A helical minibinder against a Pontibacter response regulator

The target is a response regulator from Pontibacter, or possibly one domain of it: MRIAIFENEYDAAVRTPFQAVNIIYFNNSLSVENFPSSQAFGKFYKINQYDKVFIDIDLSKNSEMDGFDVAREILKLGYPETRIIILTGHLGIQAKIVEKGLPKLKVVTKPIFLDDLRAALQ

The starting binder has 89 residues: MKKEKRKIIKRLKRKKMFVRFLINAQSRLERKFKKKIKAIENNDDEDDEEKEEKIEAIMKKVQGIQDRLGELLIFVVKIIRKAKKEEKK

Predicted starting complex, target first:
């Protein structure tokens, strides 16, 4: 299973729970790639090579597109909404997702707990 | 030797038990965190800004604990997997 993670602070909060879940529950079989910005990913038609995509809403610091823009773009390309997971440090993000004109997407809140992440990866 | 193999098996069992303990500790931390957040959200005496500040402080604290638990889990599971590989050859 190939996982794309759009996250500018991957090492600080995101790497450890993904590595733990991978080793404990997925026999280290997940292929996880981090993209700290939209431009680091490049051409979005490549998104179909990934089985799941995790998008940090607060991607915008050093990124041309914010997390909402990334989600919108891959949905336009036909990427299934059930394969998109929003990462957020903000509670109540579901209302903002709908406000931005996006479908109801899965959300994993930070701090990332192993049970929440395991459920999102299934 | 049989004695050496029994020592290795015993050490692996202890490490597996420790992994289970750490997973349970992480789950307890999650439940405690979520309960605390829900209590803050349900407090009618505070405005949204006050609630957000309290929640943010708790999130930072929990993030630190979660990172240490995760690193320890990764470390111990890697030791167990390495020992299992050497047993298989």
């Amino acid at each position: 299973m190939r996982i794309a993670i759009f996250e500018n602070e991957y090492d600080a909060a995101v790497r450890t729970p993904f590595q733990a879940v991978n080793i404990i529950y997925f026999n280290n079989s997940l292929s996880v790639e981090n993209f700290p910005s939209s431009q680091a990913f490049g051409k979005f038609y490549k998104i179909n090579q990934y089985d799941k995509v995790f998008i940090d809403i607060d991607l915008s610091k050093n990124s041309e597109m914010d997390g909402f823009d990334v989600a919108r773009e891959i949905l336009k390309l036909g990427y299934p909404e059930t394969r998109i997971i929003i990462l957020t440090g903000h509670l109540g993000i579901q209302a903002k997702i709908v406000e931005k004109g996006l479908p109801k997407l899965k959300v994993v809140t930070k701090p990332i707990f192993l049970d929440d992440l395991r459920a999102a990866l299934q | 030797m049989k004695k050496e193999k029994r020592k290795i098996i015993k050490r692996l069992k202890r490490k597996k038990m420790f992994v289970r303990f750490l997973i349970n500790a992480q789950s307890r931390l999650e439940r405690k965190f979520k309960k605390k957040i829900k209590a803050i959200e349900n407090n009618d005496d505070e405005d949204d800004e006050e609630k957000e500040e309290k929640i943010e402080a708790i999130m930072k604290k929990v993030q630190g604990i979660q990172d240490r638990l995760g690193e320890l889990l990764i470390f111990v599971v890697k030791i167990i997997r390495k020992a299992k590989k050497e047993e298989k050859k």

The site combines a helical face of the target, including Thr16, Ala20 and Ile24, with loops bearing Leu91, Pro111 and Phe113, beside the acidic Asp115 and Asp116. The binder's first helix lies mainly against Phe113 and its neighbors, while the second runs from the loops across the helical face. Every structure and outcome here is computed, not measured in an assay. All mutations are in the binder, and the starting design serves as the first lead.

The first design changes Glu30 to Leu, Val62 to Ile and Gln66 to Met, and predicted binding is greatly reduced. All three original residues touch target Phe113, and Gln66 also hydrogen bonds to the backbone of target Ile112. Methionine cannot replace that bond, but with no reliable pose to inspect, the cause stays uncertain.

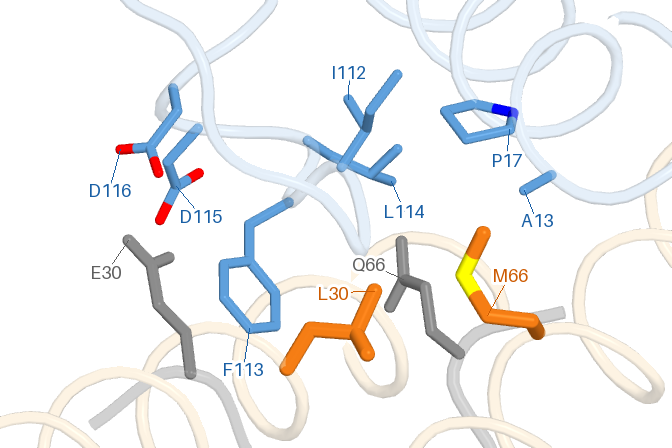
Glu30 to Leu and Gln66 to Met near target Ile112 and Phe113, with old side chains gray, new ones orange and target residues blue. Throughout, dashed lines are the polar contacts of just the one model drawn; the text counts only contacts that most of the models share.

With Gly70 to Leu alone, computed binding goes up sharply. Glycine, in the second helix, scarcely reaches the target, whereas leucine rests against target Thr16, Gln19 and Ala20. It probably fills an empty space with nonpolar surface, and it also favors a helix more than glycine does. The binder repositions, and its Glu30 gains a hydrogen bond to the backbone of target Leu114. This design becomes the current lead.

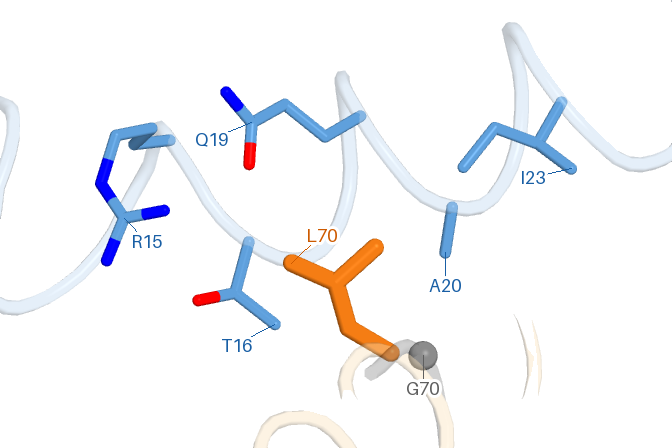
Gly70 to Leu beside target Thr16, Gln19 and Ala20, with the old binder overlaid on the new pose.

Changing Glu30 to Phe, Lys34 to Val and Leu70 to Gln sends computed binding far down. Phe30 still touches target Phe113 but cannot make the backbone bond, and Val34 loses the salt bridge to target Asp116. In a shifted pose, Gln70 leaves leucine's patch for target Pro17, Leu114 and the Ile112 backbone. Any of these losses could contribute.

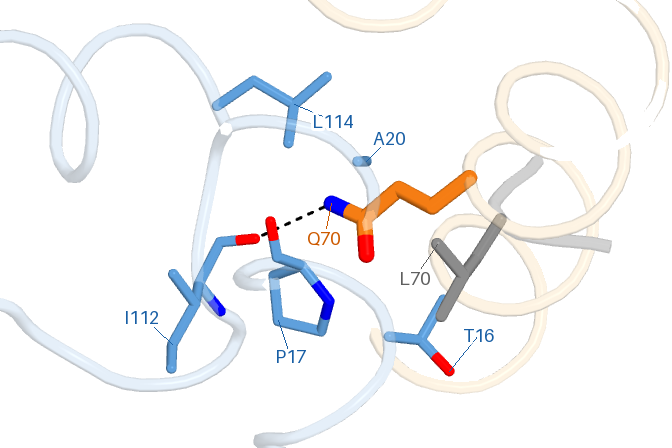
Leu70 to Gln among target Thr16, Pro17, Ala20, Ile112 and Leu114, with the old binder overlaid on the new pose.

Predicted binding is reduced by Glu52 to Asp, Gln63 to Leu and Gln66 to His. Histidine preserves the bond to target Ile112, and Leu63 gains contact with target Pro111. Asp52, however, lacks glutamate's hydrogen bond to the backbone of target Leu91, perhaps because it is one carbon shorter. The pose moves, and binder Glu30 loses its backbone bond as well.

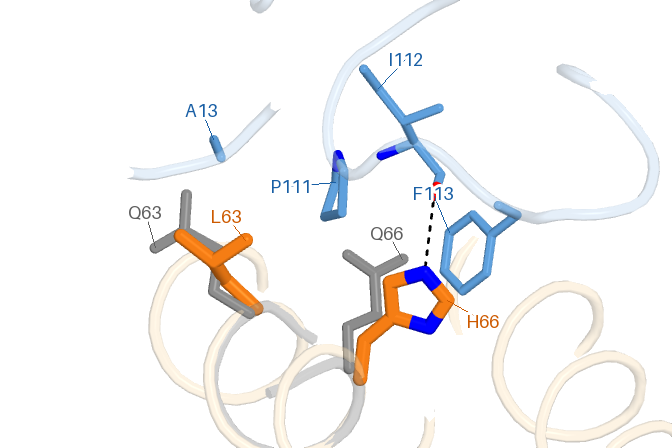
Gln66 to His and Gln63 to Leu near target Pro111, Ile112 and Phe113, with the old binder overlaid on the new pose.

The next design combines Ile37 to Val, Glu52 to Arg and Met59 to Phe, and computed binding goes down. The smaller Val37 no longer reaches target Pro111 and Phe113, and Arg52 lets go of target Leu91. Phe59 adds target Gly89 to methionine's contacts with Lys110 and Pro111, apparently without compensating, and the binder shifts.

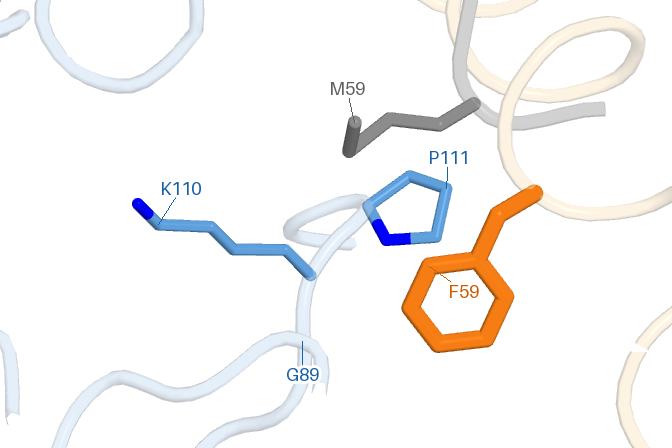
Met59 to Phe beside target Gly89, Lys110 and Pro111.

When Glu41 to Ile, Lys51 to Tyr and Met59 to Ile are made together, predicted binding is reduced. Glu41 and Lys51 both lie against target Leu91, and neither replacement stays in contact as the pose changes. Ile59 keeps target Pro111 but loses Lys110. Long charged side chains can pack through their carbon stems, so a more hydrophobic substitute need not pack better.

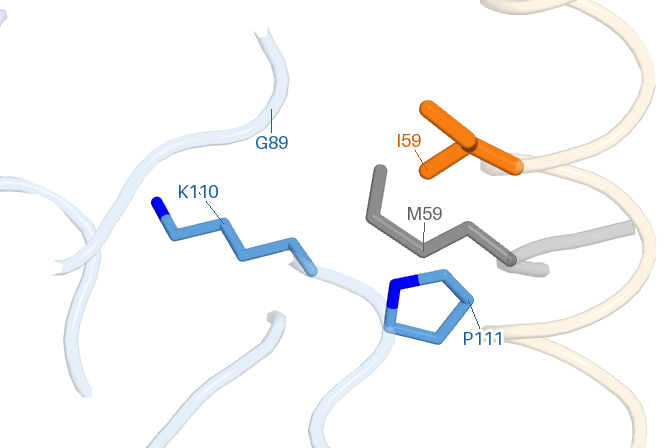
Met59 to Ile near target Gly89, Lys110 and Pro111.

Lys34 to Tyr, Met59 to Trp and Val62 to Trp bring a large drop in computed binding. The tryptophans reach only the target residues their predecessors touch, Lys110, Pro111 and Phe113, while Tyr34 gives up the salt bridge to target Asp116. Binder Phe33 also loses target Phe113, and binder Asp67 its bond to target Thr16. The added bulk may crowd the interface.

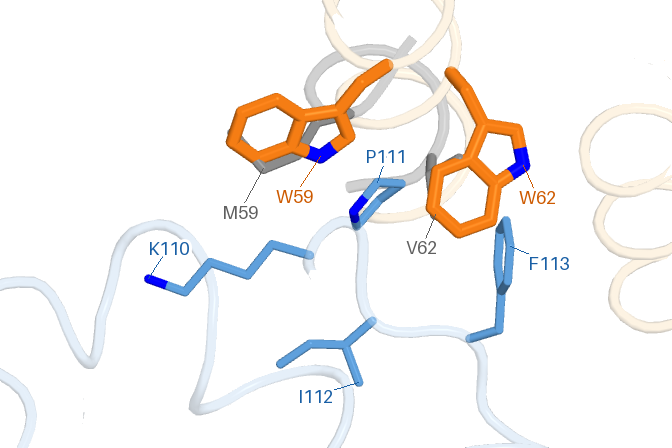
Met59 to Trp and Val62 to Trp beside target Lys110, Pro111 and Phe113.

With Lys34 to Arg, Met59 to Thr and Val77 to Asn, predicted binding is improved. Arginine retains both the contact with target Phe113 and the salt bridge to Asp116, for which its broad, flat charged group is well suited. Thr59 touches only target Pro111, Asn77 grazes target Ile23 as valine does, and binder Glu52 gains contact with target His90. No one mutation can be credited, and all three pass into the current lead.

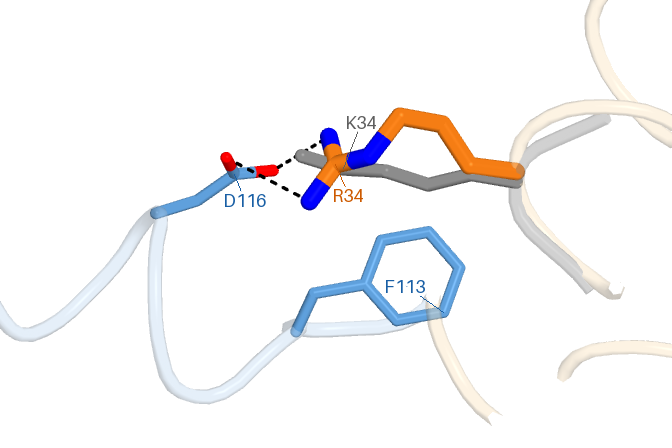
Lys34 to Arg beside target Phe113 and Asp116.

Computed binding goes up with Leu12 to Ile, Val19 to Ile and Arg20 to Gln. These positions in the first helix have no lasting contact with the target before or after, so the contacts do not explain the gain. An effect on the binder's own fold is possible. The three mutations are carried forward in the current lead.

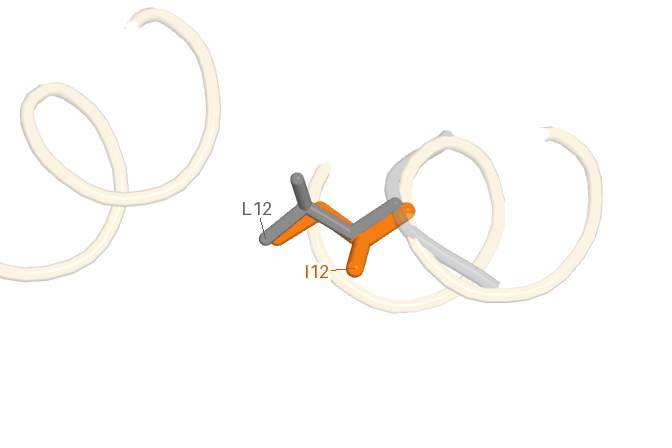
Leu12 to Ile, with no target residue close enough to show.

Lys16 to Arg, Ser27 to Gln and Gln63 to Arg leave predicted binding essentially unchanged. Gln27 gains a hydrogen bond to target Tyr25, Arg63 trades a backbone bond to target Ala13 for one to Ala12, and Arg16 stays clear of the target. The new bonds may merely replace bonds to water, and the current lead stands.

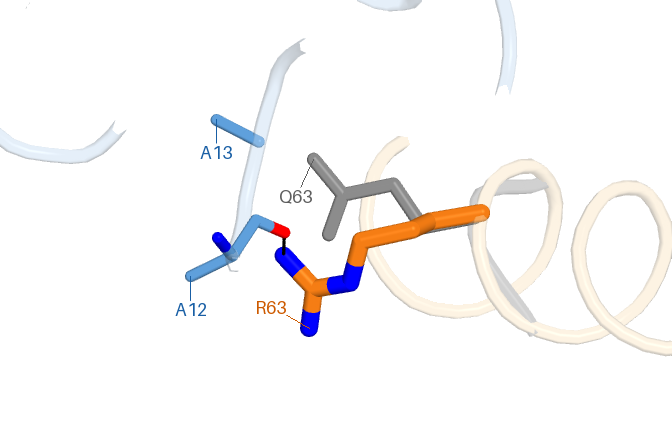
Gln63 to Arg beside target Ala12 and Ala13.

Made by itself, Lys16 to Arg also leaves predicted binding about the same. Neither side chain engages the target, and the positive charge is conserved. This suggests that it masks no sizable effect of the other two mutations in the preceding design.

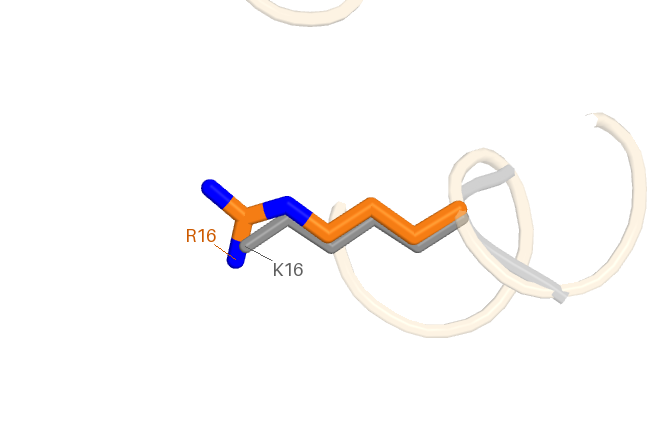
Lys16 to Arg, with no target residue within drawing range.

A design with Arg34 to Ala, Ile37 to Glu and Glu52 to Ala has reduced predicted binding. All three positions lose touch with the target. The salt bridge to its Asp116 disappears, along with isoleucine's packing on its Pro111 and Phe113 and glutamate's hydrogen bonds to its His90 and Leu91. Alanine is presumably too short, and a charge is a poor match for the nonpolar rings facing position 37. The pose also shifts.

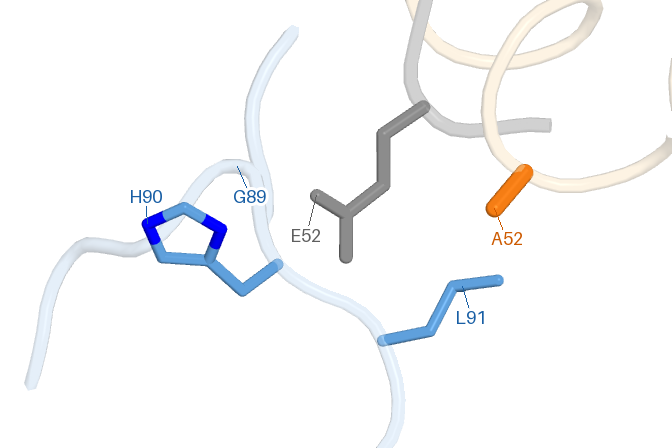
Glu52 to Ala near target Gly89, His90 and Leu91.

For Lys78 to Arg, predicted binding is about the same as for the current lead. This position, late in the second helix, makes no persistent target contact with either side chain, so exchanging one positive group for another has little to act on.

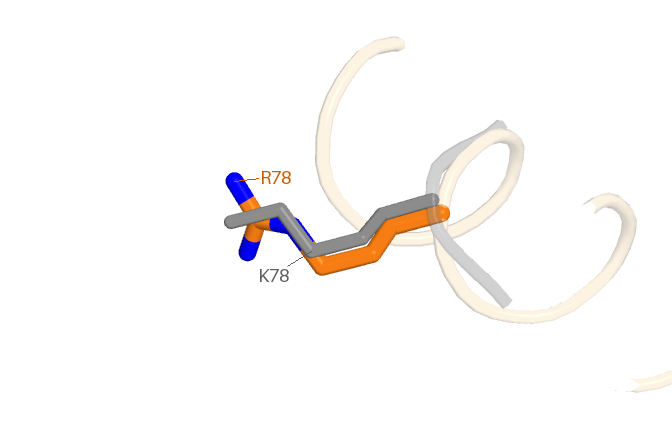
Lys78 to Arg, with no target residue near enough to appear.

Phe33 to Ala, Arg34 to Glu and Thr59 to Ile make computed binding go down steeply. Positions 33 and 34 still touch target Phe113, and position 59 still touches target Pro111. Yet alanine offers far less surface than an aromatic ring, and Glu34 replaces the salt bridge with a negative charge near the target's aspartates. Binder Ile37 also loses Phe113, so poorer cover of that ring may add to the charge mismatch.

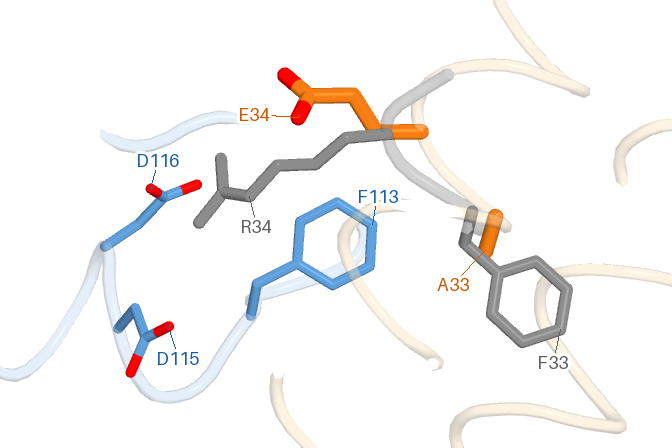
Arg34 to Glu and Phe33 to Ala near target Phe113, Asp115 and Asp116.

After Gln26 to Glu, Arg34 to Lys and Val62 to Ser, predicted binding is reduced. Lysine keeps the salt bridge, and Glu26 settles against target Leu114, though it adds negative charge by an acidic region. The clearest loss is at position 62, where the small, polar serine only brushes target Pro111 and Phe113. Valine's branched hydrocarbon seems the better fit, although its effect is not isolated.

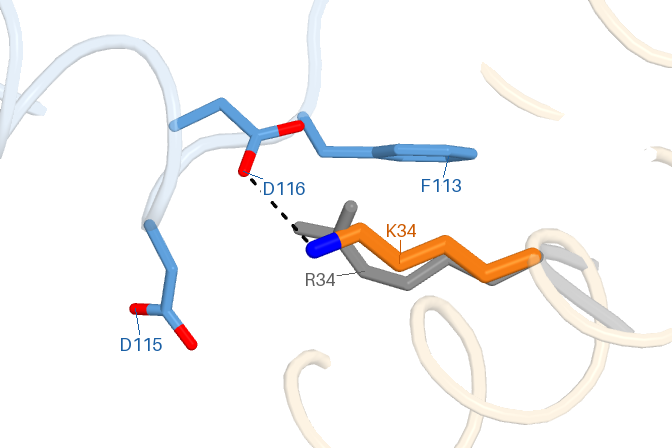
Arg34 to Lys beside target Phe113, Asp115 and Asp116.

Computed binding goes down with Glu30 to Asp, Glu52 to Gln and Leu69 to Thr. Asp30 keeps the backbone bond to target Leu114 but no longer packs against it, and Thr69 loses a marginal contact with the same residue. Gln52 bonds to the backbone of target Gly89 instead of engaging His90 and Leu91. Both glutamate's length and its charge may therefore matter at these loops.

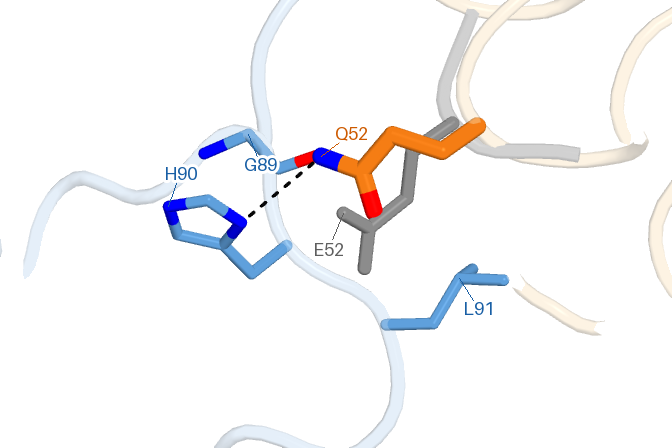
Glu52 to Gln near target Gly89, His90 and Leu91.

Together, Glu52 to Leu, Gln66 to Arg and Leu73 to Glu greatly reduce predicted binding. No dependable pose emerges, so only the original contacts offer clues. The mutations replace the hydrogen-bond partners of target His90, Leu91 and Ile112, and put a charge where leucine covers the nonpolar target Ala20 and Ile24.

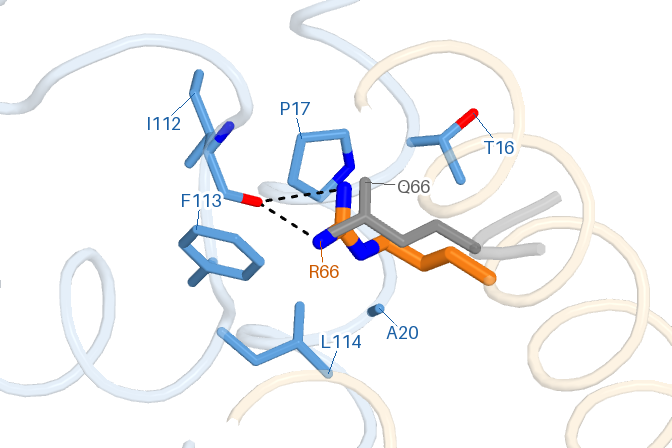
Gln66 to Arg near target Pro17, Ile112, Phe113 and Leu114.

The best design overall carries Leu12 to Ile, Val19 to Ile, Arg20 to Gln, Lys34 to Arg, Met59 to Thr, Gly70 to Leu and Val77 to Asn. Its predicted binding is far better than that of the start, and its interface is modelled with confidence.

Its sequence is: MKKEKRKIIKRIKRKKMFIQFLINAQSRLERKFRKKIKAIENNDDEDDEEKEEKIEAITKKVQGIQDRLLELLIFVNKIIRKAKKEEKK

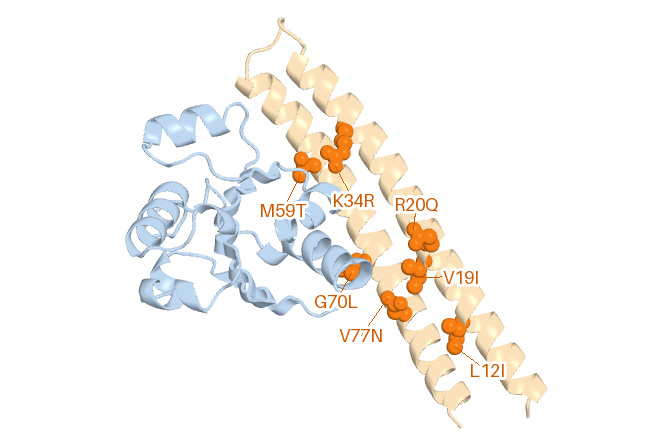
The whole complex, with the target pale blue, the binder pale orange and side chains that differ from the start as orange spheres.

The predictions favor a binder that covers both the target's helical face and its loops. Leucine at binder position 70, against target Thr16 and Gln19, is the one gain traced to a single mutation, and binder Leu73 continues the nonpolar cover over target Ala20 and Ile24. Around target Pro111 and Phe113, the favored side chains are hydrophobic and closely fitted, as in binder Phe33, Ile37 and Val62, with a modest threonine at 59.

The favored polar groups have specific partners: a positive residue at binder position 34 for target Asp116, glutamate at 30 for the target's Leu114 backbone, glutamate at 52 for its His90 and Leu91, and a hydrogen-bonding residue such as glutamine at 66 for its Ile112 backbone. Though the evidence comes from combined mutations, the predictions argue against large aromatics at 59 and 62, smaller side chains at 33, 37 and 62, loss of the positive charge at 34, replacement of Glu52, and polar or charged residues at 70 and 73.